Researcher: The binder covers a patch of strands and loops, with both hydrophobic and acidic side chains, on the assimilatory nitrite reductase small subunit from Paenibacillaceae.

The target sequence is: MGDFTKTITIGRVEEFPVQLGRVVQIGEEQVCVFRLSDGSMYALEDKSPYRGGPLSEGIVSGKYVYDPLYDWKICLESGQVQAPDTGQVKTYPLQVIDNIVSINMECR

The starting design, a 92-residue minibinder, is: RIDPDALVAGLTPQEIVRYAHENYGRILDDRDFRRRFFERSFERFLARAGVDAGEARPQTRARFRKLLAEAAQNLQDPAEAERELVAFLRSQ

A model of the two together, with the target as the first chain:
């Protein structure tokens, strides 16, 4: 069983609301896609570390999302939980080409 | 230091939305204030909507917090924001 990367088109930029998380289901994975007011976009696993809630239900401000159960501050670019908490959220490489949004996924 | 429990107890739902708009930076910067502010606000709006707090689901609480934060960030009309938040709670 070898790993390989698959590029999956998930929609057009305008389909993603500004400053909100939107869940995209890809296979068994739920990926939360964020579109920010500066035009940047990020894709993260829709689950904060450990026993946190879905990031799609978290408050978004700046380049951060605050998880809905524990209010952990999570950097959208790196997936890194900010001090004083610790942890990491899986991120997915995302591209926008000609207004088309795609993410890279490892297939198993 | 402002006590969010006392603060919210003294505000109408409309005033809660306006306060959140005017003080959004403080709300984001202080986790303990933020958690208490949103929890007390949720309780206040449940009462306004006529919804039993004991029947509120965790998912409803999370969605309410998100909707209030969105209203605060993009506030145009506090009365309309209140009506939308109350309608959301009644639909749950």
């Amino acid at each position: 069983m070898g790993d390989f990367t698959k590029t999956i088109t998930i929609g057009r930029v305008e389909e993603f609301p500004v400053q909100l998380g939107r869940v995209v289901q890809i296979g068994e994975e739920q990926v939360c896609v964020f579109r920010l007011s500066d035009g940047s976009m990020y894709a993260l696993e829709d689950k904060s570390p450990y026993r946190g809630g879905p990031l799609s239900e978290g408050i978004v401000s700046g380049k951060y999302v605050y998880d809905p159960l524990y209010d952990w501050k999570i950097c959208l670019e790196s997936g890194q939980v900010q001090a004083p908490d610790t942890g990491q959220v899986k991120t997915y490489p995302l591209q926008v080409i000609d207004n088309i949004v795609s993410i890279n996924m490892e297939c198993r | 230091r402002i006590d969010p429990d006392a603060l919210v107890a003294g505000l109408t739902p409309q005033e809660i939305v306006r306060y959140a708009h005017e003080n959004y930076g403080r709300i984001l910067d202080d986790r303990d204030f933020r958690r208490r502010f949103f929890e007390r606000s949720f309780e206040r709006f449940l009462a306004r909507a006529g919804v039993d707090a004991g029947e509120a689901r965790p998912q409803t609480r999370a969605r309410f917090r998100k909707l209030l934060a969105e209203a605060a960030q993009n506030l145009q009309d506090p009365a309309e924001a209140e009506r939308e938040l109350v309608a959301f709670l009644r639909s749950q």

Modeller: All the structures and outcomes here come from comparing computed models of the complex, not from measurement.

Researcher: The first round is R to N at position 63, in the binder's helix 4. What happens?

Modeller: Predicted affinity falls, so the starting design stays. Neither version has a reliable placement on the target, so contacts cannot explain the difference.

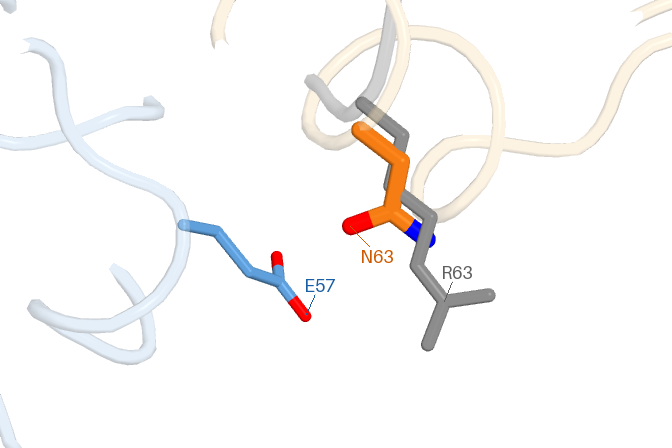
R to N at position 63 near target E57, with the old side chain gray, the new one orange and target residues blue. In every panel, a dashed line is a polar contact in that particular model; the discussion ignores those that don't recur across predictions.

Researcher: What about F to H at position 38, in helix 3?

Modeller: The calculation disfavors it, and F38 stays. Again the binding geometry is too uncertain to interpret.

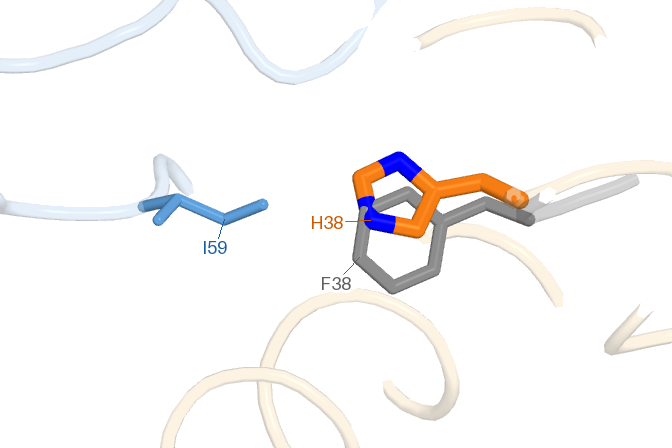
F to H at position 38, with target I59.

Researcher: And L to M at position 28, in helix 2?

Modeller: Predicted affinity rises sharply, making this the best design so far. The binder now takes a well-defined position, with its M28 against target I59, S61 and Y66. Methionine is unbranched and flexible, so it probably fits this strand surface in a way that branched leucine cannot.

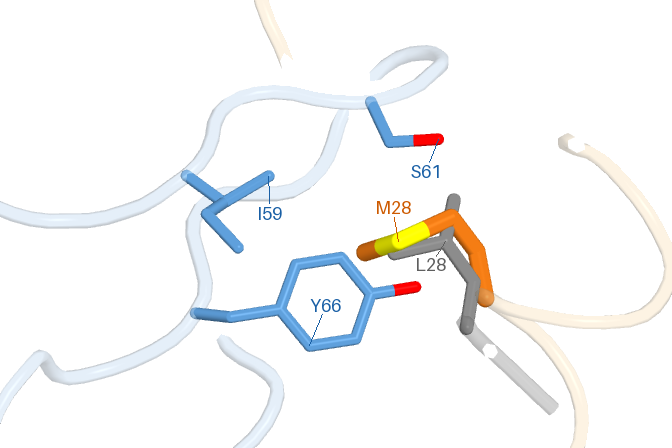
L to M at position 28, with target I59, S61 and Y66.

Researcher: Next come Q to A at position 73, in helix 4, and Q to E at position 76, in a loop.

Modeller: Predicted affinity is about the same, and neither is kept. Binder Q73 hydrogen-bonds to target Q19 and the backbone of target V60, and alanine loses both bonds. Position 76 has no lasting contact either way. Elsewhere, binder R31 and A62 gain contact with target P84 and P68 respectively, while binder Y24 stops packing against target S61. The gains and losses may cancel.

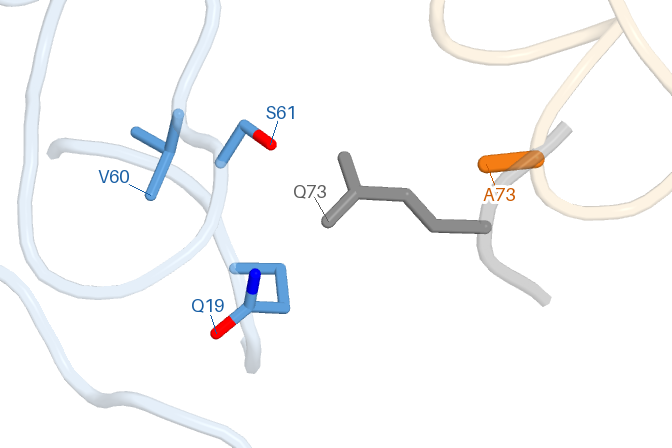
Q to A at position 73, with target Q19, V60 and S61.

Researcher: How does R to L at position 31, in helix 3, fare?

Modeller: It is strongly disfavored by the calculation. Binder R31 forms a salt bridge with D85 in a target loop. Leucine has no charge to offer, and the binder's placement becomes uncertain, which suggests that this pairing helps anchor it. R31 stays.

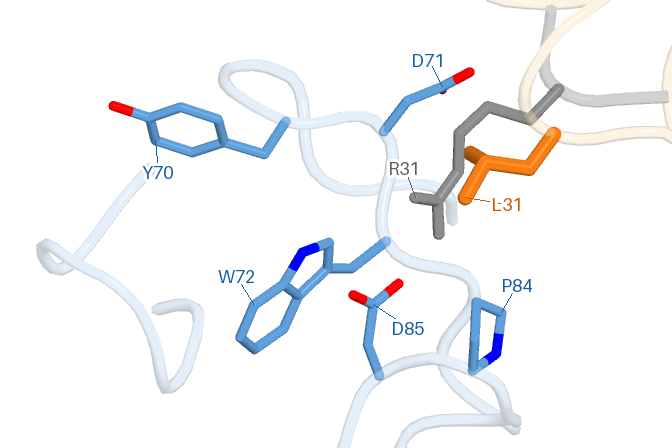
R to L at position 31, with target D71, P84 and D85.

Researcher: What does N to L at position 74, in helix 4, do?

Modeller: It leaves predicted affinity essentially unchanged and is not adopted. Neither side chain steadily touches the target in this design. Binder R31 and A62 pick up target P84 and P68, and binder R35 hydrogen-bonds to the backbone of target Y70, while binder K66 loses target L20. These shifts bring no apparent net benefit.

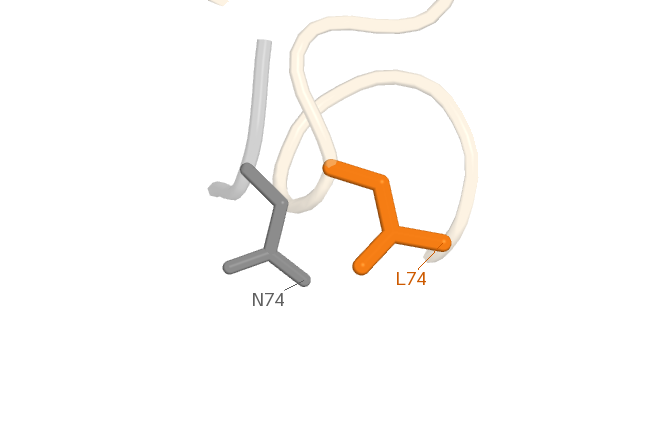
N to L at position 74, with no target residue near enough to draw.

Researcher: And M to P at position 28?

Modeller: Predicted affinity falls steeply, so M28 stays. The model no longer settles on a binding position. Proline probably cannot match methionine's reach to target I59, S61 and Y66, and, lacking a backbone amide hydrogen, it may also distort helix 2.

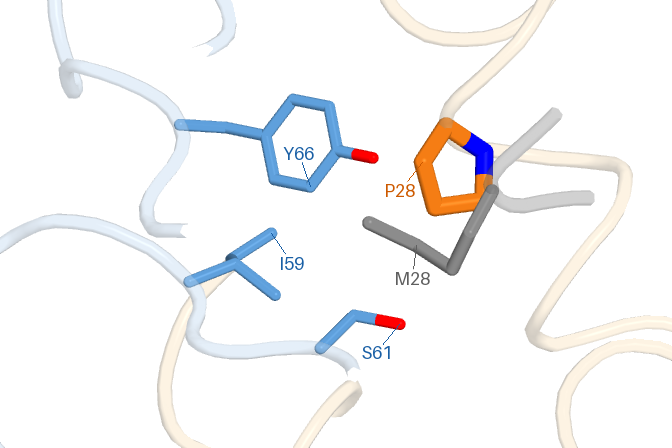
M to P at position 28, with target I59, S61 and Y66.

Researcher: What about V to L at position 8, in helix 1?

Modeller: The calculation has no real preference, and V8 stays. Neither residue keeps contact with the target, so a conservative substitution here plausibly matters little.

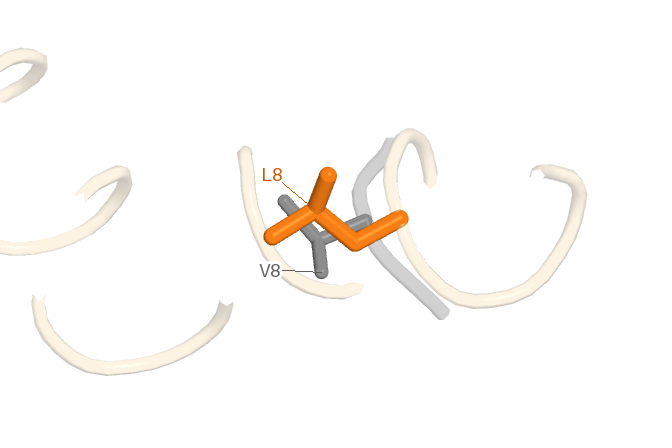
V to L at position 8, with the old binder laid onto the new pose and no target residue near enough to draw.

Researcher: The next round is R to K at position 34, in helix 3.

Modeller: Predicted affinity falls a long way, and R34 is retained. This arginine lies against target Y66 and D71 and forms a salt bridge with the latter. Lysine keeps the charge, yet the complex loses its defined arrangement. In this design, arginine's longer reach and flat guanidinium group may supply something that charge alone does not.

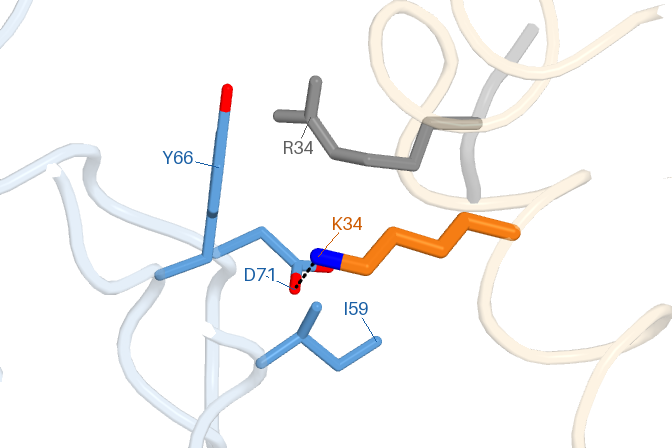
R to K at position 34, with target I59, Y66 and D71.

Researcher: How about M to F at position 28?

Modeller: The calculation strongly disfavors it, so M28 stays. Methionine's packing against target I59, S61 and Y66 gives way to an uncertain placement. Since leucine, proline and phenylalanine all fare much worse, the site seems to select for shape and flexibility beyond simple hydrophobicity.

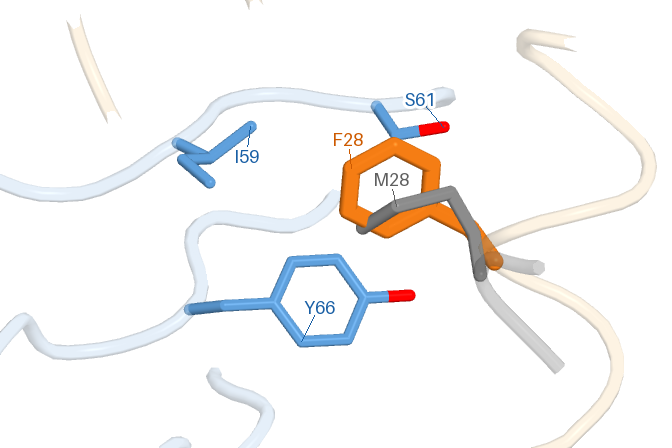
M to F at position 28, with target I59, S61 and Y66.

Researcher: And R to T at position 65, in helix 4?

Modeller: There is a large fall in predicted affinity, and R65 stays. The arginine rests on target I59 and forms a salt bridge with target D71. Short, neutral threonine is unlikely to do either job and suits a helix less well. With it, no dependable binding mode emerges.

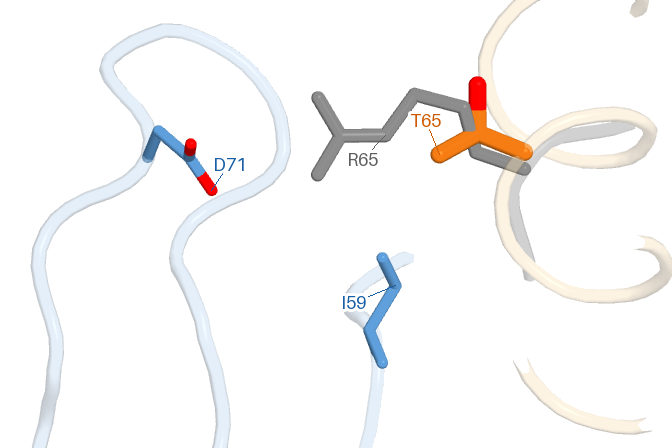
R to T at position 65, with target I59 and D71.

Researcher: What happens with K to H at position 66 and A to Y at position 69, both in helix 4?

Modeller: The pair is heavily disfavored by the calculation and is dropped. Binder K66 touches target L20 and E57 and hydrogen-bonds to the backbone of target S56, while binder A69 sits against target I59. The variant cannot be placed reliably. Histidine may lack the reach, or tyrosine may be too bulky, but this round cannot separate the two.

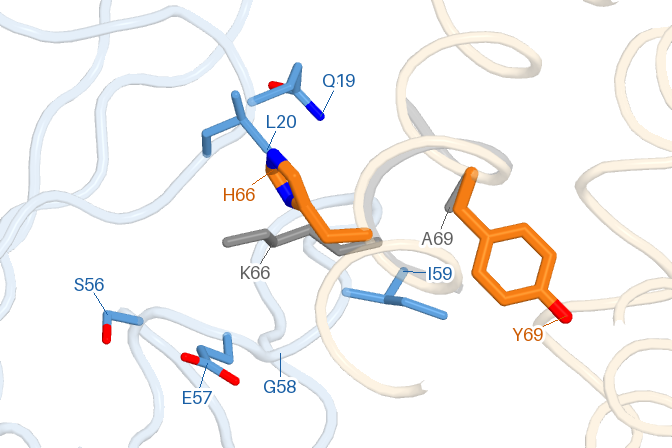
K to H at position 66 and A to Y at position 69, laid onto the earlier design's pose, with target L20, S56, E57 and I59.

Researcher: What about F to R at position 38?

Modeller: Predicted affinity falls sharply, so F38 stays. Its ring covers target I59, whereas arginine leaves the binder without a clear position. Histidine is also disfavored here, which suggests that this hydrophobic spot prefers a nonpolar partner.

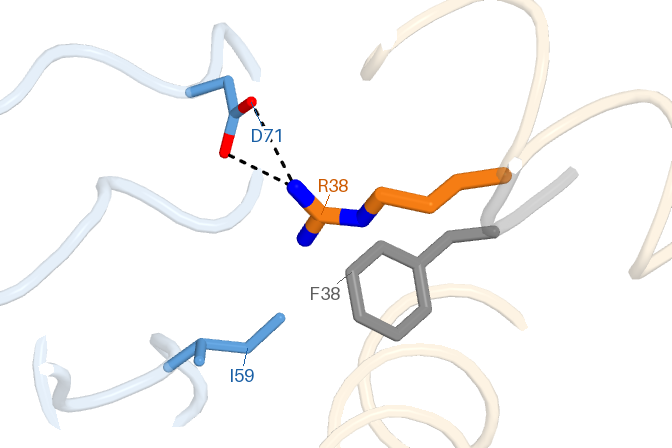
F to R at position 38, with target I59 and D71.

Researcher: And Q to I at position 59, in the binder's helix 4?

Modeller: Predicted affinity rises, and the substitution is carried forward. The glutamine has no persistent contact, but isoleucine packs against target E57. It probably meets the nonpolar stretch of that glutamate's side chain, since even charged residues offer some surface for packing.

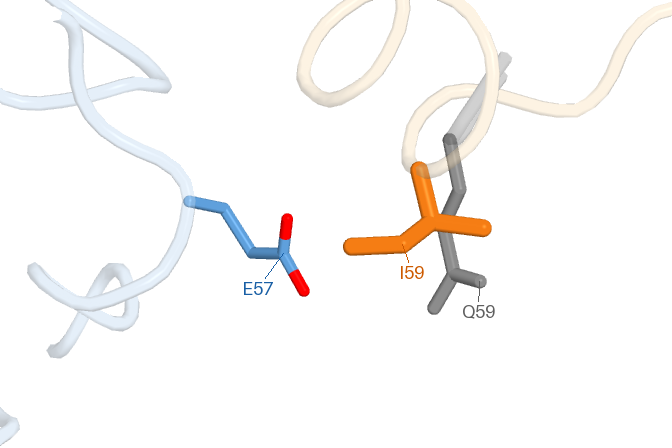
Q to I at binder position 59, with target E57.

Researcher: How does E to A at position 70, in helix 4, fare?

Modeller: It is favored by the calculation and joins the best design so far. Both residues touch target L20, so the contacts alone do not explain the gain. Alanine may spare the cost of holding a charge against leucine, and it is also a good helix former.

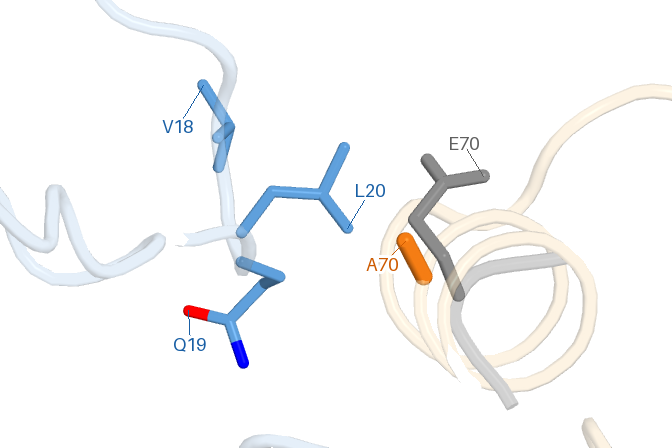
E to A at position 70, with target V18, Q19 and L20.

Researcher: Next are R to P at position 34 and L to F at position 67, in helices 3 and 4.

Modeller: Predicted affinity holds roughly level, and neither is kept. Proline gives up the arginine's packing on target Y66 and its salt bridge with target D71, and binder M28 loses target I59. Meanwhile, phenylalanine settles against target L20, which leucine only grazes. That may compensate, though the effects are not isolated. Arginine at 34 is evidently not essential in every setting, and the contacts do not establish why this pair is tolerated when lysine is not.

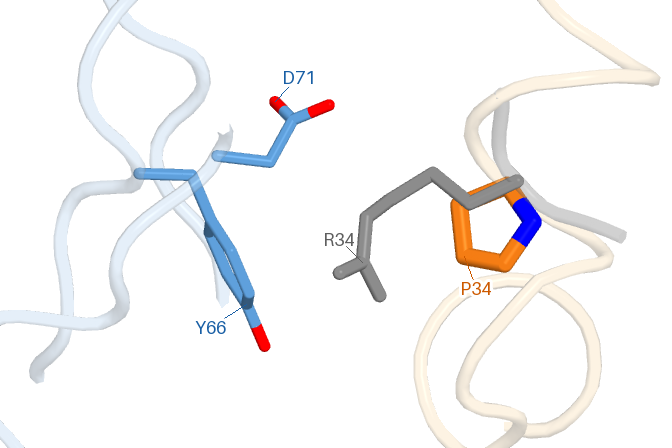
R to P at position 34, with target Y66 and D71.

Researcher: What about K to R at position 66 with L to D at position 67?

Modeller: Predicted affinity falls greatly, and both are discarded. Arginine keeps the lysine's packing on target L20 and E57, its bond to the S56 backbone and the salt bridge it now has with E57, and adds target G58. Aspartate loses leucine's light touch on target L20. A charge near that hydrophobic residue is a plausible cause, but the bulkier arginine could also contribute.

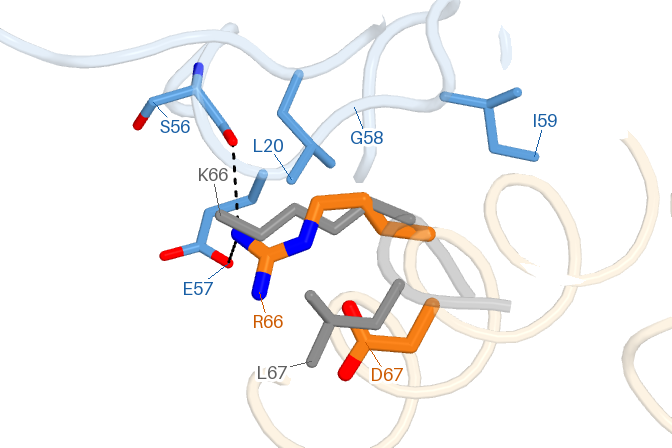
K to R at position 66 and L to D at position 67, with target L20, S56, E57 and G58.

Researcher: And Y to H at position 24, in helix 2, together with N to L at position 74?

Modeller: The calculation favors the pair, and both are kept. Binder Y24 hydrogen-bonds to the backbone of target V60 and leans on target S61, whereas histidine hydrogen-bonds to S61. Binder N74 by now touches target V18 and bonds to its backbone. Leucine gives up that bond and packs against target V18 and Q19. Binder R31 also gains contact with target D71. The leucine alone is neutral in an earlier design, but its surroundings differ here, so neither substitution can take sole credit.

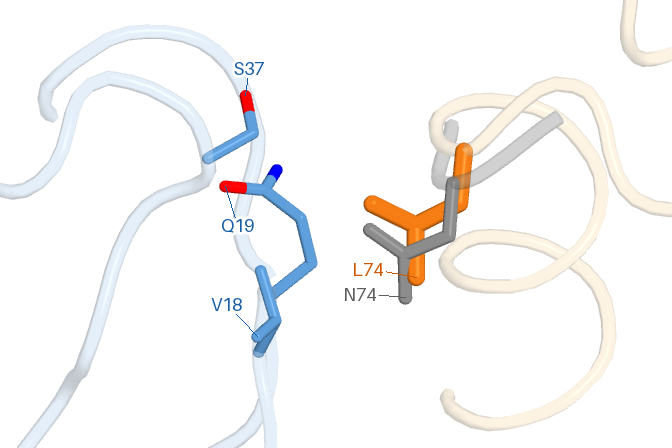
N to L at position 74, with target V18, Q19 and S37.

Researcher: Which design is best overall?

Modeller: That one, with predicted affinity far above the start. It carries Y to H at position 24, L to M at 28, Q to I at 59, E to A at 70 and N to L at 74.

Its sequence is: RIDPDALVAGLTPQEIVRYAHENHGRIMDDRDFRRRFFERSFERFLARAGVDAGEARPITRARFRKLLAAAAQLLQDPAEAERELVAFLRSQ

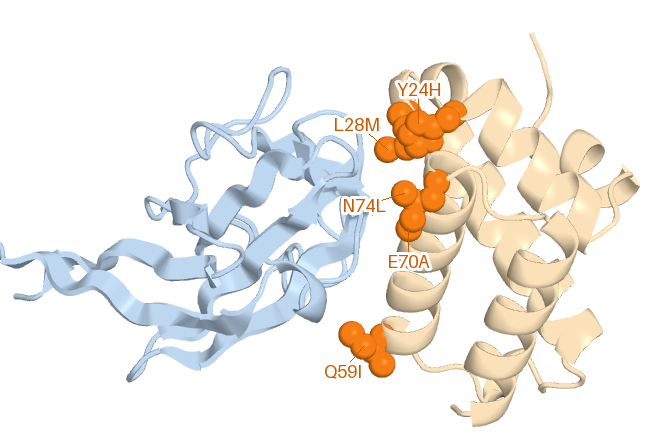
The whole final complex, with the target pale blue, the binder pale orange and side chains that differ from the start as orange spheres.

Researcher: So what does this target want from a binder?

Modeller: The predictions favor a closely fitted nonpolar center over target I59, made of the binder's flexible M28, aromatic F38 and small A69. Around it they favor long, basic side chains on the binder: R31 pairs with target D85, R34 and R65 with target D71, and R63 and K66 with target E57. Along helix 4, they favor isoleucine at 59 against target E57 and alanine at 70 against target L20. Binder H24, bonding to target S61, and L74, against target V18 and Q19, are supported only as a pair.

They argue against leucine, proline or phenylalanine at 28, polar or charged residues at 38, short neutral replacements for the arginines at 31, 63 and 65, and lysine at 34. Bulk at 69 and negative charge at 67 also look best avoided, though each appears only alongside a substitution at 66.